# Reading a nanobody interface, one substitution at a time

## The target and its site

The target is a pyrimidine/purine nucleoside phosphorylase from bacteria, an enzyme that uses phosphate to split nucleosides into base and sugar phosphate. The chain used here may be one domain of it.

Target sequence: MIAVNEYFGGSVMSLGYTTAAGKSSVGVINEGEFEFGTSQHETMTLVEGQLEVLLPEAEAWQTYGPGEAFEVPAGASFQVKATAPVAYLCQYR

The site is built mostly from strands. Aromatic side chains (Y7, F8, F34, F36) give it a greasy surface, and the acids E33, E35 and E42 add negative charge.

The binder is a nanobody, a single antibody domain with three variable loops, CDR1 to CDR3. Residues are numbered sequentially along each chain.

Starting binder sequence: QVQLVESGGGLVQAGGSLRLSCAASGSIGPDHDNGWYRQAPGKERELVAAISYDGITNYADSVKGRFTISRDNAKNTVYLQMNSLKPEDTAVYYCNFRELYLDPSREIYKTYWGKGTPVTVSS

The predicted pose of the binder on its target:
Amino acid sequence: MIAVNEYFGGSVMSLGYTTAAGKSSVGVINEGEFEFGTSQHETMTLVEGQLEVLLPEAEAWQTYGPGEAFEVPAGASFQVKATAPVAYLCQYR
Amino acid sequence: QVQLVESGGGLVQAGGSLRLSCAASGSIGPDHDNGWYRQAPGKERELVAAISYDGITNYADSVKGRFTISRDNAKNTVYLQMNSLKPEDTAVYYCNFRELYLDPSREIYKTYWGKGTPVTVSS
């Protein structure tokens, strides 16, 4: 079943689903500043827009755009800043 | 939309006191952390004081014993009482709210910032 997730009145929305390789989600982060916790290792790939990201133990923010990806270990968190809507694919592996 | 409005800044002589207020307009969840930050010209923004959703306070060493953070949840307002002010306290002061969304699957925060209120402490 495809799960619908809504956060902060629609500021972040995603569709969660399962593939043979594991869980995934596709979503949109609207303009704003957010922090996401991770229970599993995540690979996030940007589909549209640009996202500033502060990864665990990183000293500086890095900007990611379409086709670019970053990884976050399980049991951590990462911070993001969006100045416009950003679409993404997240894989939990 | 949540908007934060700071007030209470201004010009004060060294040794004086000011009380800053930060009021949230719009709907914000009951579980949120609050902070006061400051930024002097040419310097990075630094944490001054914080209060967690459960009321635990934390202060920068430079202000400990002089500044007090408090919160009125009924008014969605956070305060910073600044006593024994020094010229080195001169900065633009910013408040923030960090709203927590907590469910079984995922922990997410959303951060809101005020526009800042300037404080000048003259010698």

In this design CDR3 does nearly all the touching. Its backbone pairs with the target's strand at E33, E35 and G37, while its side chains reach the surface around them. Nothing here was tested in the laboratory: the structures and the effects on binding are all computed predictions.

## CDR3 along the target strand

Problem: Step 1. Would I regret ordering Y101→N + I108→T, binding-wise?

Solution: Probably; binding is predicted to get much worse, so the starting design stays the best design so far. Both positions are in CDR3. Y101 packs against the target's Y7 and F8, and I108 against Y7, F8 and F36. The variant has no reliable predicted placement, so its new contacts can't be read. A likely reason is that smaller, more polar side chains suit this greasy patch poorly, though the pair can't be separated.

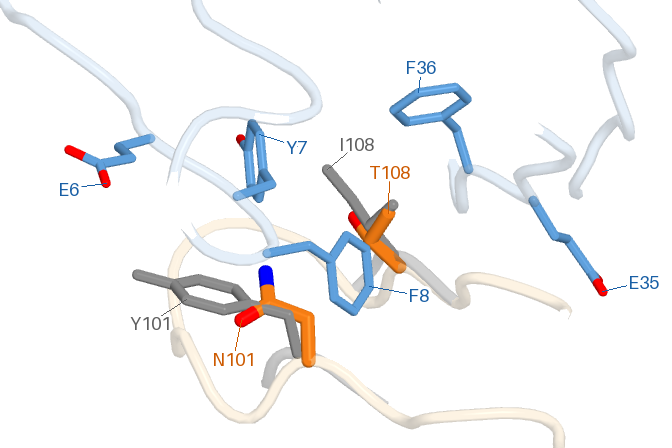
Close-up of Y101→N and I108→T with the target's Y7, F8 and F36; old side chains are gray, new ones orange and target residues blue. Dashes in these pictures mark polar contacts in a single prediction; some don't hold up in repeat predictions, and the text doesn't count them.

Problem: Step 2. I would be grateful to learn whether T111→I is expected to keep, gain or lose binding to the target.

Solution: It is likely to gain binding, and it becomes the best design so far. Position 111 lies near the end of CDR3, where its backbone pairs with the target's E33. That pairing stays, as does the side chain's contact with E33, and isoleucine also reaches F34. The larger, greasier side chain probably suits that aromatic neighbor better than threonine does.

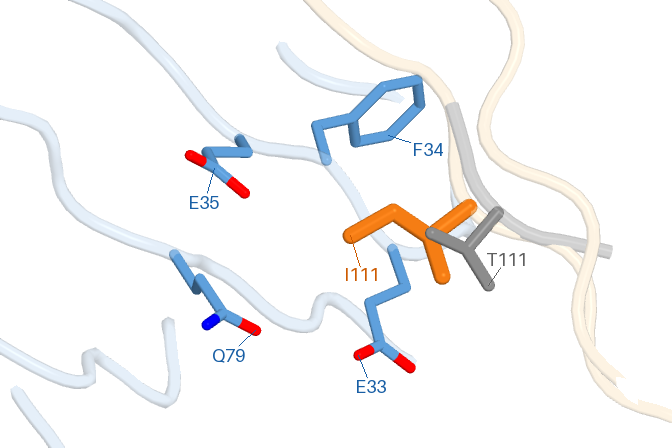
Close-up of T111→I with the target's E33 and F34.

Problem: Step 3. Could you tell me how binding shifts, if at all, with D103→S + R106→N + I111→M?

Solution: It is predicted to shift sharply downward, and the substitutions are dropped. In CDR3, S103 packs on the target's Y7, which D103 hardly met. M111 keeps its backbone pairing with E33 but trades contact with F34 for contact with E35. N106 still hydrogen-bonds E42, Y92 and the backbone of G37, but loses arginine's packing on F36 and its salt bridge with E42. Losing that positive charge beside an acid may explain much of the drop, but the three changes came together.

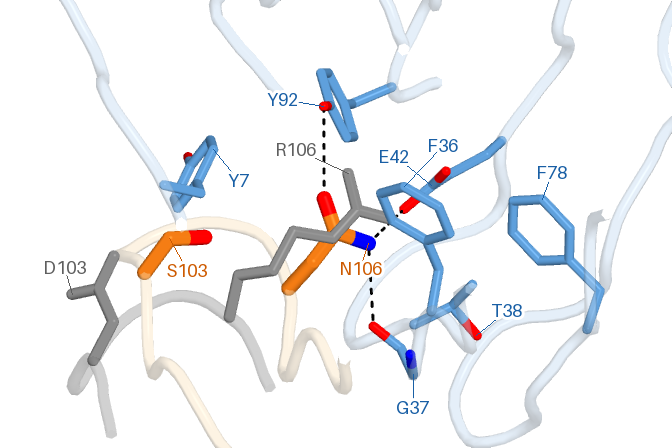
Close-up of D103→S and R106→N with the target's Y7, F36, G37, E42 and Y92.

Problem: Step 4. Does binding survive Y109→R intact?

Solution: Yes, intact, as far as the prediction can tell; the best design so far is unchanged. Y109 sits in CDR3, pairing backbone to backbone with the target's E35 and packing on it. R109 keeps the pairing and swaps the packing for a salt bridge with E35. Opposite charges may make up for the lost aromatic contact.

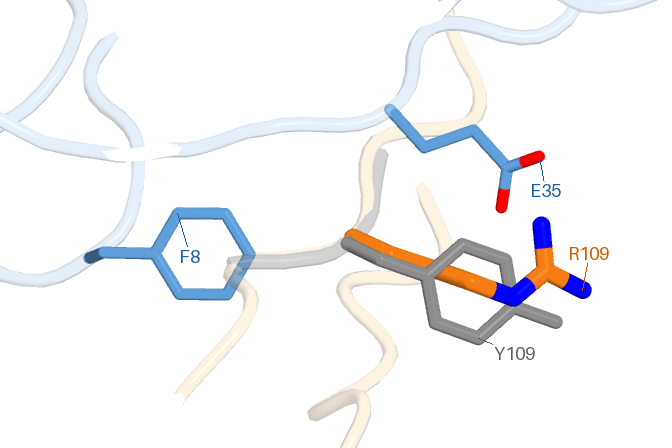
Close-up of Y109→R with the target's F8 and E35.

Problem: Step 5. Does Y101→I + I108→F + Y109→F reduce the binder's affinity for the target?

Solution: Yes, predicted affinity falls by a large margin, and the substitutions go no further. All three CDR3 residues have contacts to lose: Y101 with the target's Y7 and F8, I108 with Y7, F8 and F36, and Y109 with E35. The variant's placement is too uncertain to show what replaces them. All the newcomers are greasy, so greasiness alone evidently isn't enough. Phenylalanine may be too bulky at 108, but this trio can't prove it.

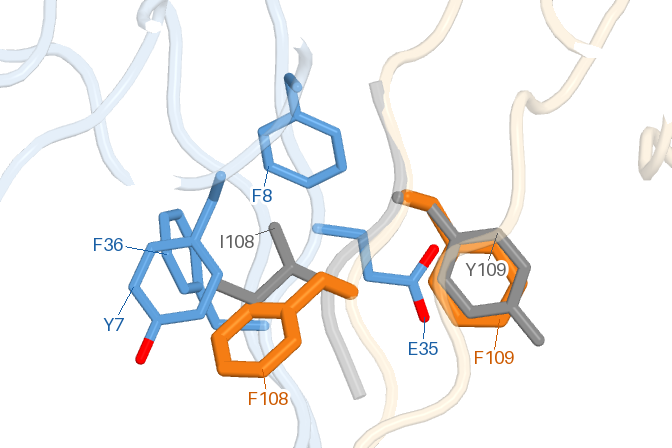
Close-up of I108→F and Y109→F with the target's Y7, F8, E35 and F36.

## CDR3 from position 101 to 109

Problem: Step 6. Is Y101→Q + D103→T something I'd regret ordering?

Solution: No, it is predicted to improve binding, and the pair is carried forward. Q101 still packs on the target's Y7 and F8, and its side chain now hydrogen-bonds the backbone of E6 and F8. T103 packs on and hydrogen-bonds Y7, where D103 made only fleeting contact. Nearby, the binder's unchanged S105 gains a hydrogen bond to N5. The added polar contacts plausibly help, but the two substitutions share the credit.

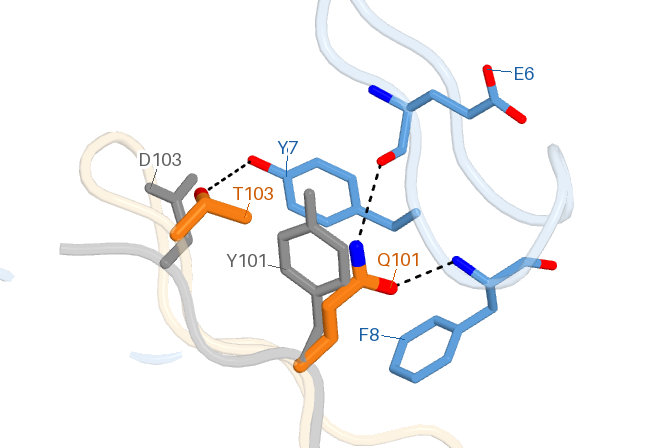
Close-up of Y101→Q and D103→T with the target's E6, Y7 and F8.

Problem: Step 7. I would like to know whether R106→F + I108→R + Y109→V is expected to keep, gain or lose binding.

Solution: It is likely to lose binding, and heavily, so the best design so far stands. R106 packs on the target's Y7 and F36, forms a salt bridge with E42, and hydrogen-bonds Y92 and the backbone of G37. I108 packs on Y7, F8, V12 and F36, and Y109 pairs with E35. No trustworthy arrangement emerges for the variant. The swap probably removes a charge where E42 wants one and puts one among greasy residues, though no single substitution is isolated.

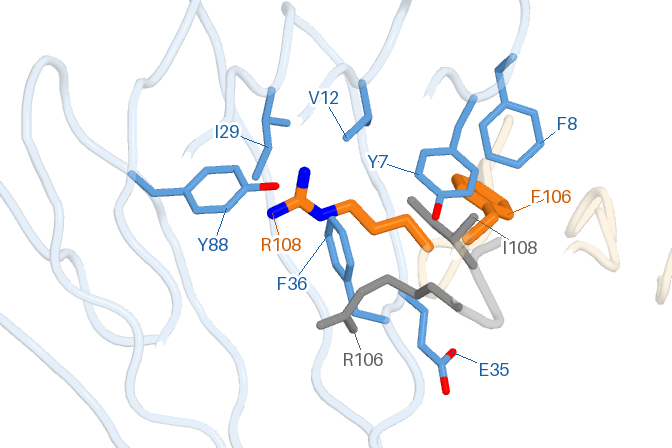
Close-up of R106→F and I108→R, laid onto the earlier design's pose, with the target's Y7, F8, V12 and F36.

## CDR2 and the 102 to 105 turn

Problem: Step 8. How does binding shift, if at all, with Y53→V + L102→E + S105→D?

Solution: It is predicted to shift upward, and all three become part of the best design so far. Position 53, in CDR2, has no steady target contact before or after. In CDR3, E102 only grazes the target's Y7. D105 changes most: the hydrogen bond to N5 gives way to packing on N5, a salt bridge with K23 and a hydrogen bond to Y92. T103 also gains contact with N5, and R106's backbone hydrogen-bonds Y7, while Q101 lets go of Y7 and the backbone of E6. A negative charge facing K23 is the likeliest help, but the trio was not split.

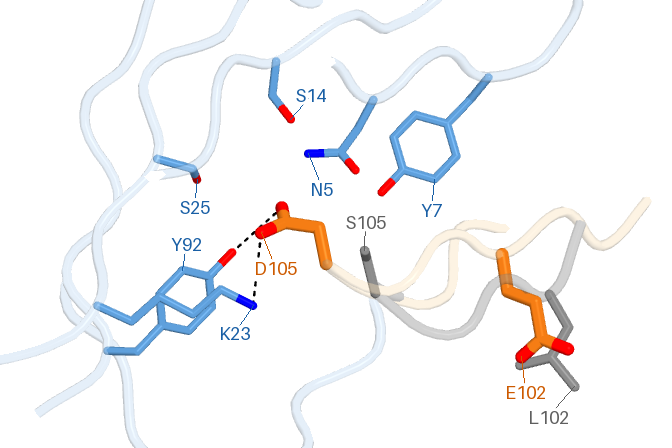
Close-up of L102→E and S105→D with the target's N5, Y7, K23 and Y92.

Problem: Step 9. Does binding survive E107→P + Y109→R intact?

Solution: Yes, it is predicted to hold steady; the best design so far is kept as it was. In CDR3, P107 keeps E107's backbone pairing with the target's G37 and adds packing there. R109 keeps the pairing with E35 and forms a salt bridge with it. Nearby, P104's backbone hydrogen-bonds K23, and D105 hydrogen-bonds S25. With the backbone pairing preserved, a steady result is reasonable.

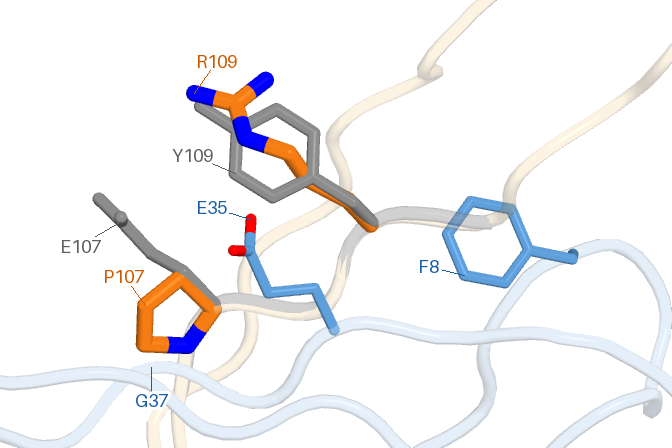
Close-up of E107→P and Y109→R with the target's F8, E35 and G37.

Problem: Step 10. Does H32→R + P104→E + Y109→R reduce the binder's affinity?

Solution: No, predicted affinity seems steady, and nothing is carried forward. Position 32, in CDR1, has no steady target contact with either residue. In CDR3, P104 only brushes the target's N5 and K23, whereas E104's backbone hydrogen-bonds K23. D105 picks up a hydrogen bond to S25. R109 keeps only the backbone pairing with E35, with neither packing nor a salt bridge, which suggests the backbone matters more here than the side chain.

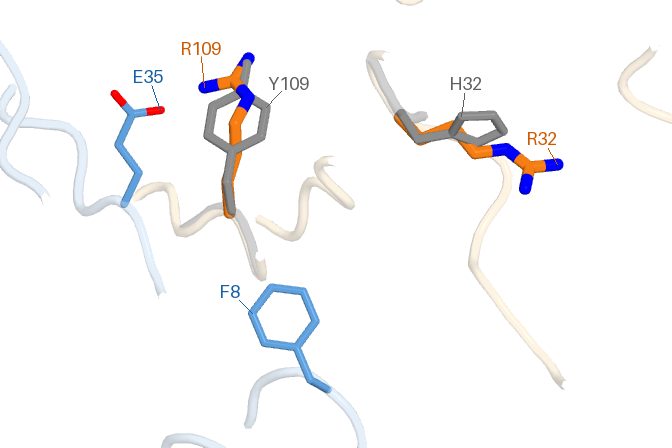
Close-up of H32→R and Y109→R with the target's F8 and E35.

## The core of CDR3, 105 to 109

Problem: Step 11. Would D105→P + E107→D + I108→N be an order to regret?

Solution: Probably; binding is predicted to get much worse, and the substitutions are set aside. D105 packs on the target's N5, bridges to K23 and hydrogen-bonds Y92. E107 pairs with G37 through its backbone, and I108 packs on Y7, F8, V12, F34 and F36. The variant can't be placed with confidence. Proline can't supply D105's charge, and polar asparagine probably suits the greasy pocket around 108 poorly, but the blame can't be divided.

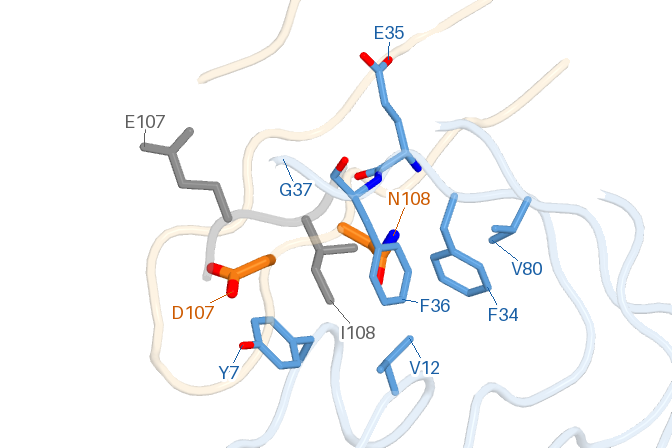
Close-up of E107→D and I108→N, laid onto the earlier design's pose, with the target's Y7, V12, F34, F36 and G37.

Problem: Step 12. Is Y109→R, now alone on the improved background, expected to keep, gain or lose binding?

Solution: It is likely to keep it, so Y109 remains in the best design so far. The CDR3 backbone still pairs with the target's E35, while the tyrosine's packing on E35 disappears and no salt bridge replaces it. That again points to the backbone pairing as the part that counts.

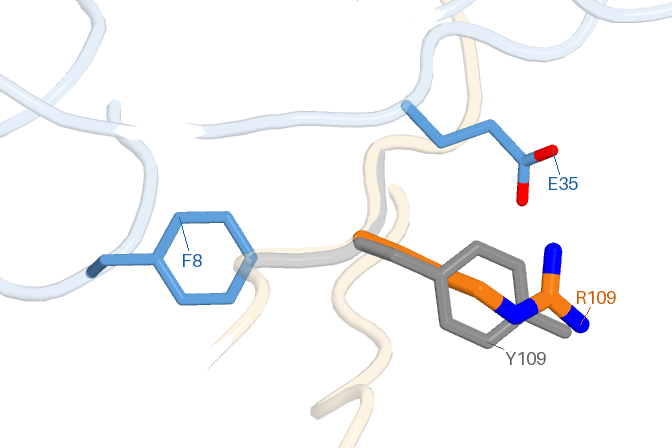
Close-up of Y109→R with the target's F8 and E35.

Problem: Step 13. How does binding shift, if at all, with E107→P alone?

Solution: It is predicted to shift downward, and E107 stays. Position 107 itself looks sound: the backbone pairing with the target's G37 survives, and proline packs on G37. The losses are elsewhere in CDR3, where T103 and D105 let go of N5, although D105's backbone gains a hydrogen bond to S39. Those losses may explain the decline. They don't explain why the same proline looked harmless beside R109.

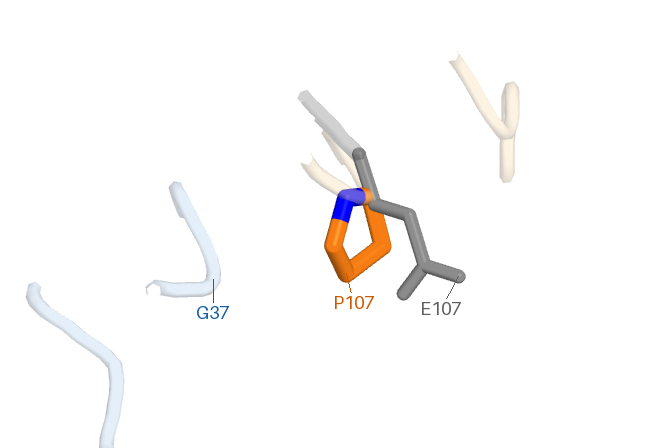
Close-up of E107→P with the target's G37.

## Both ends of CDR3, and the other loops

Problem: Step 14. Does binding come through R98→K + Q101→Y + Y109→R intact?

Solution: Yes, intact by prediction, and the best design so far is unchanged. At the start of CDR3, K98 keeps R98's salt bridge with the target's E35, as expected of another positive side chain. Y101 packs on Y7 and F8, replacing Q101's packing on F8 and hydrogen bond to that residue's backbone. R109 keeps both the pairing with E35 and the packing on it.

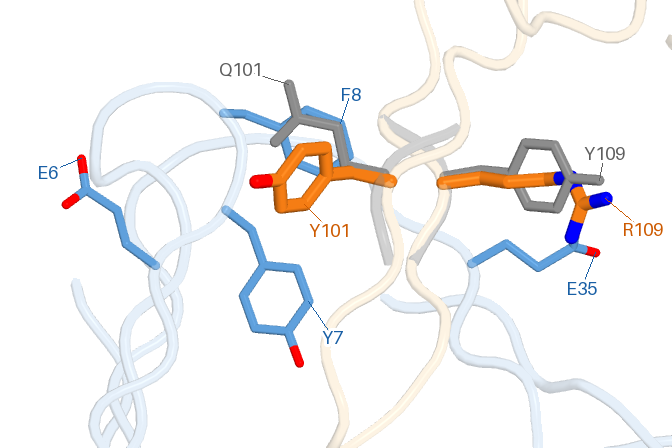
Close-up of Q101→Y and Y109→R with the target's Y7, F8 and E35.

Problem: Step 15. Does H32→R + S52→N reduce the binder's affinity for the target?

Solution: No, predicted affinity seems steady, and neither substitution is adopted. Position 32 is in CDR1 and position 52 in CDR2, and neither steadily touches the target before or after. Changes this far from the surface probably have little to act on.

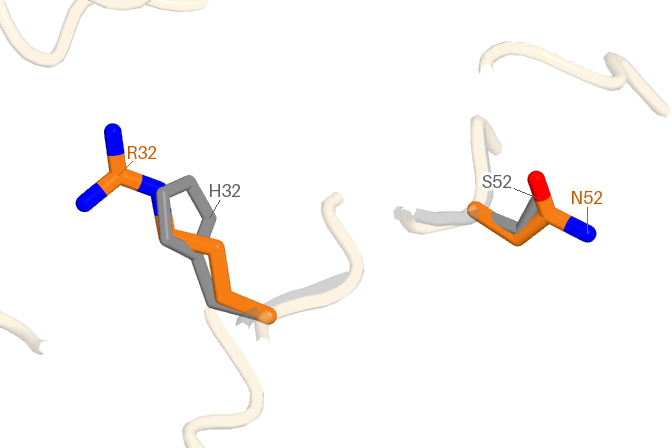
Close-up of H32→R and S52→N, with no target residue close enough to be drawn.

Problem: Step 16. Is T103→V + Y109→H + I111→L something I'd regret ordering?

Solution: Probably; binding is predicted to get much worse, and the best design so far stays. In CDR3, T103 packs on and hydrogen-bonds the target's N5 and Y7, while V103 only packs on Y7. H109 keeps the pairing with E35 but not the packing, and L111 keeps all of I111's contacts. Elsewhere D105 loses Y92 and I108 loses V12, while Q101 and R106 gain packing on Y7. Valine's inability to hydrogen-bond through its side chain may contribute, but the contacts don't fully account for so large a drop.

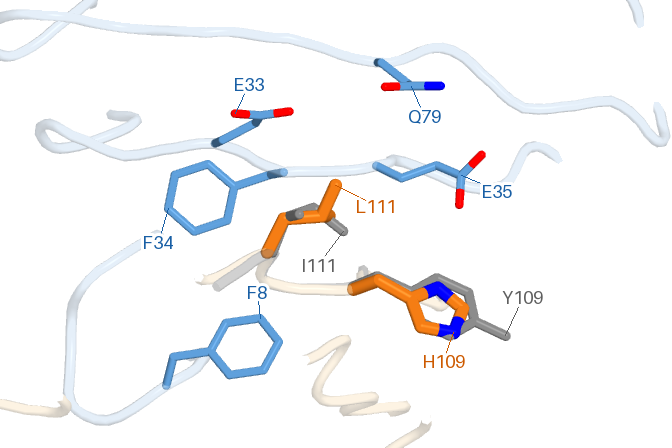
Close-up of Y109→H and I111→L with the target's E33, F34 and E35.

## The finished interface

The best design overall is the one reached at step 8. It carries Y53→V, Y101→Q, L102→E, D103→T, S105→D and T111→I, and is predicted to bind far better than the starting design.

Final binder sequence: QVQLVESGGGLVQAGGSLRLSCAASGSIGPDHDNGWYRQAPGKERELVAAISVDGITNYADSVKGRFTISRDNAKNTVYLQMNSLKPEDTAVYYCNFRELQETPDREIYKIYWGKGTPVTVSS

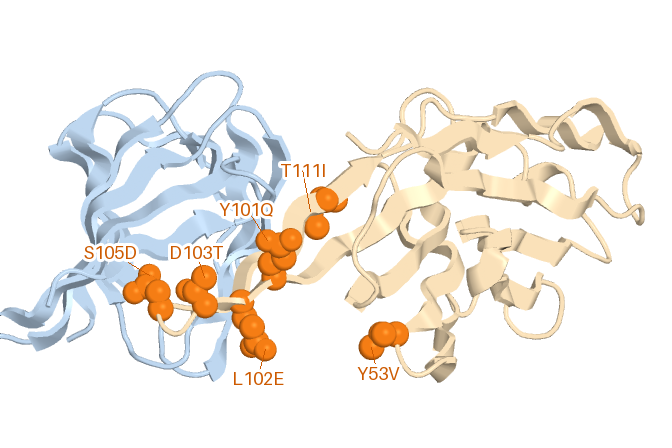
The whole final complex, with the target in pale blue, the binder in pale orange and the side chains that differ from the start as orange spheres.

## What this target wants from a binder

The predictions favor a CDR3 whose backbone pairs with the target's E33, E35 and G37, with side chains matched to what lies around that strand.

At 108, keep isoleucine for the greasy pocket of Y7, F8, V12, F34 and F36. Threonine, phenylalanine, arginine and asparagine all appeared in much weaker variants, though always with other changes. At 111, isoleucine beats threonine on its own; methionine and leucine appeared only in losing combinations.

Charge should answer charge. Keep arginine at 106 for E42, since asparagine and phenylalanine both came with large losses, again in company. Position 98 wants a positive side chain for E35, and lysine seems acceptable. Aspartate at 105 faces K23 and arrived with an improvement it shares with other substitutions.

At 103, threonine can both touch and hydrogen-bond N5 and Y7; serine and valine appeared only in losing sets. At 101, glutamine and tyrosine both look workable, while asparagine and isoleucine came with losses.

Position 109 tolerates tyrosine or arginine while its backbone stays paired. Avoid proline at 107 on its own; its steady result beside R109 leaves some doubt. The tested positions in CDR1 and CDR2 make no steady contact, so they offer little leverage in this pose.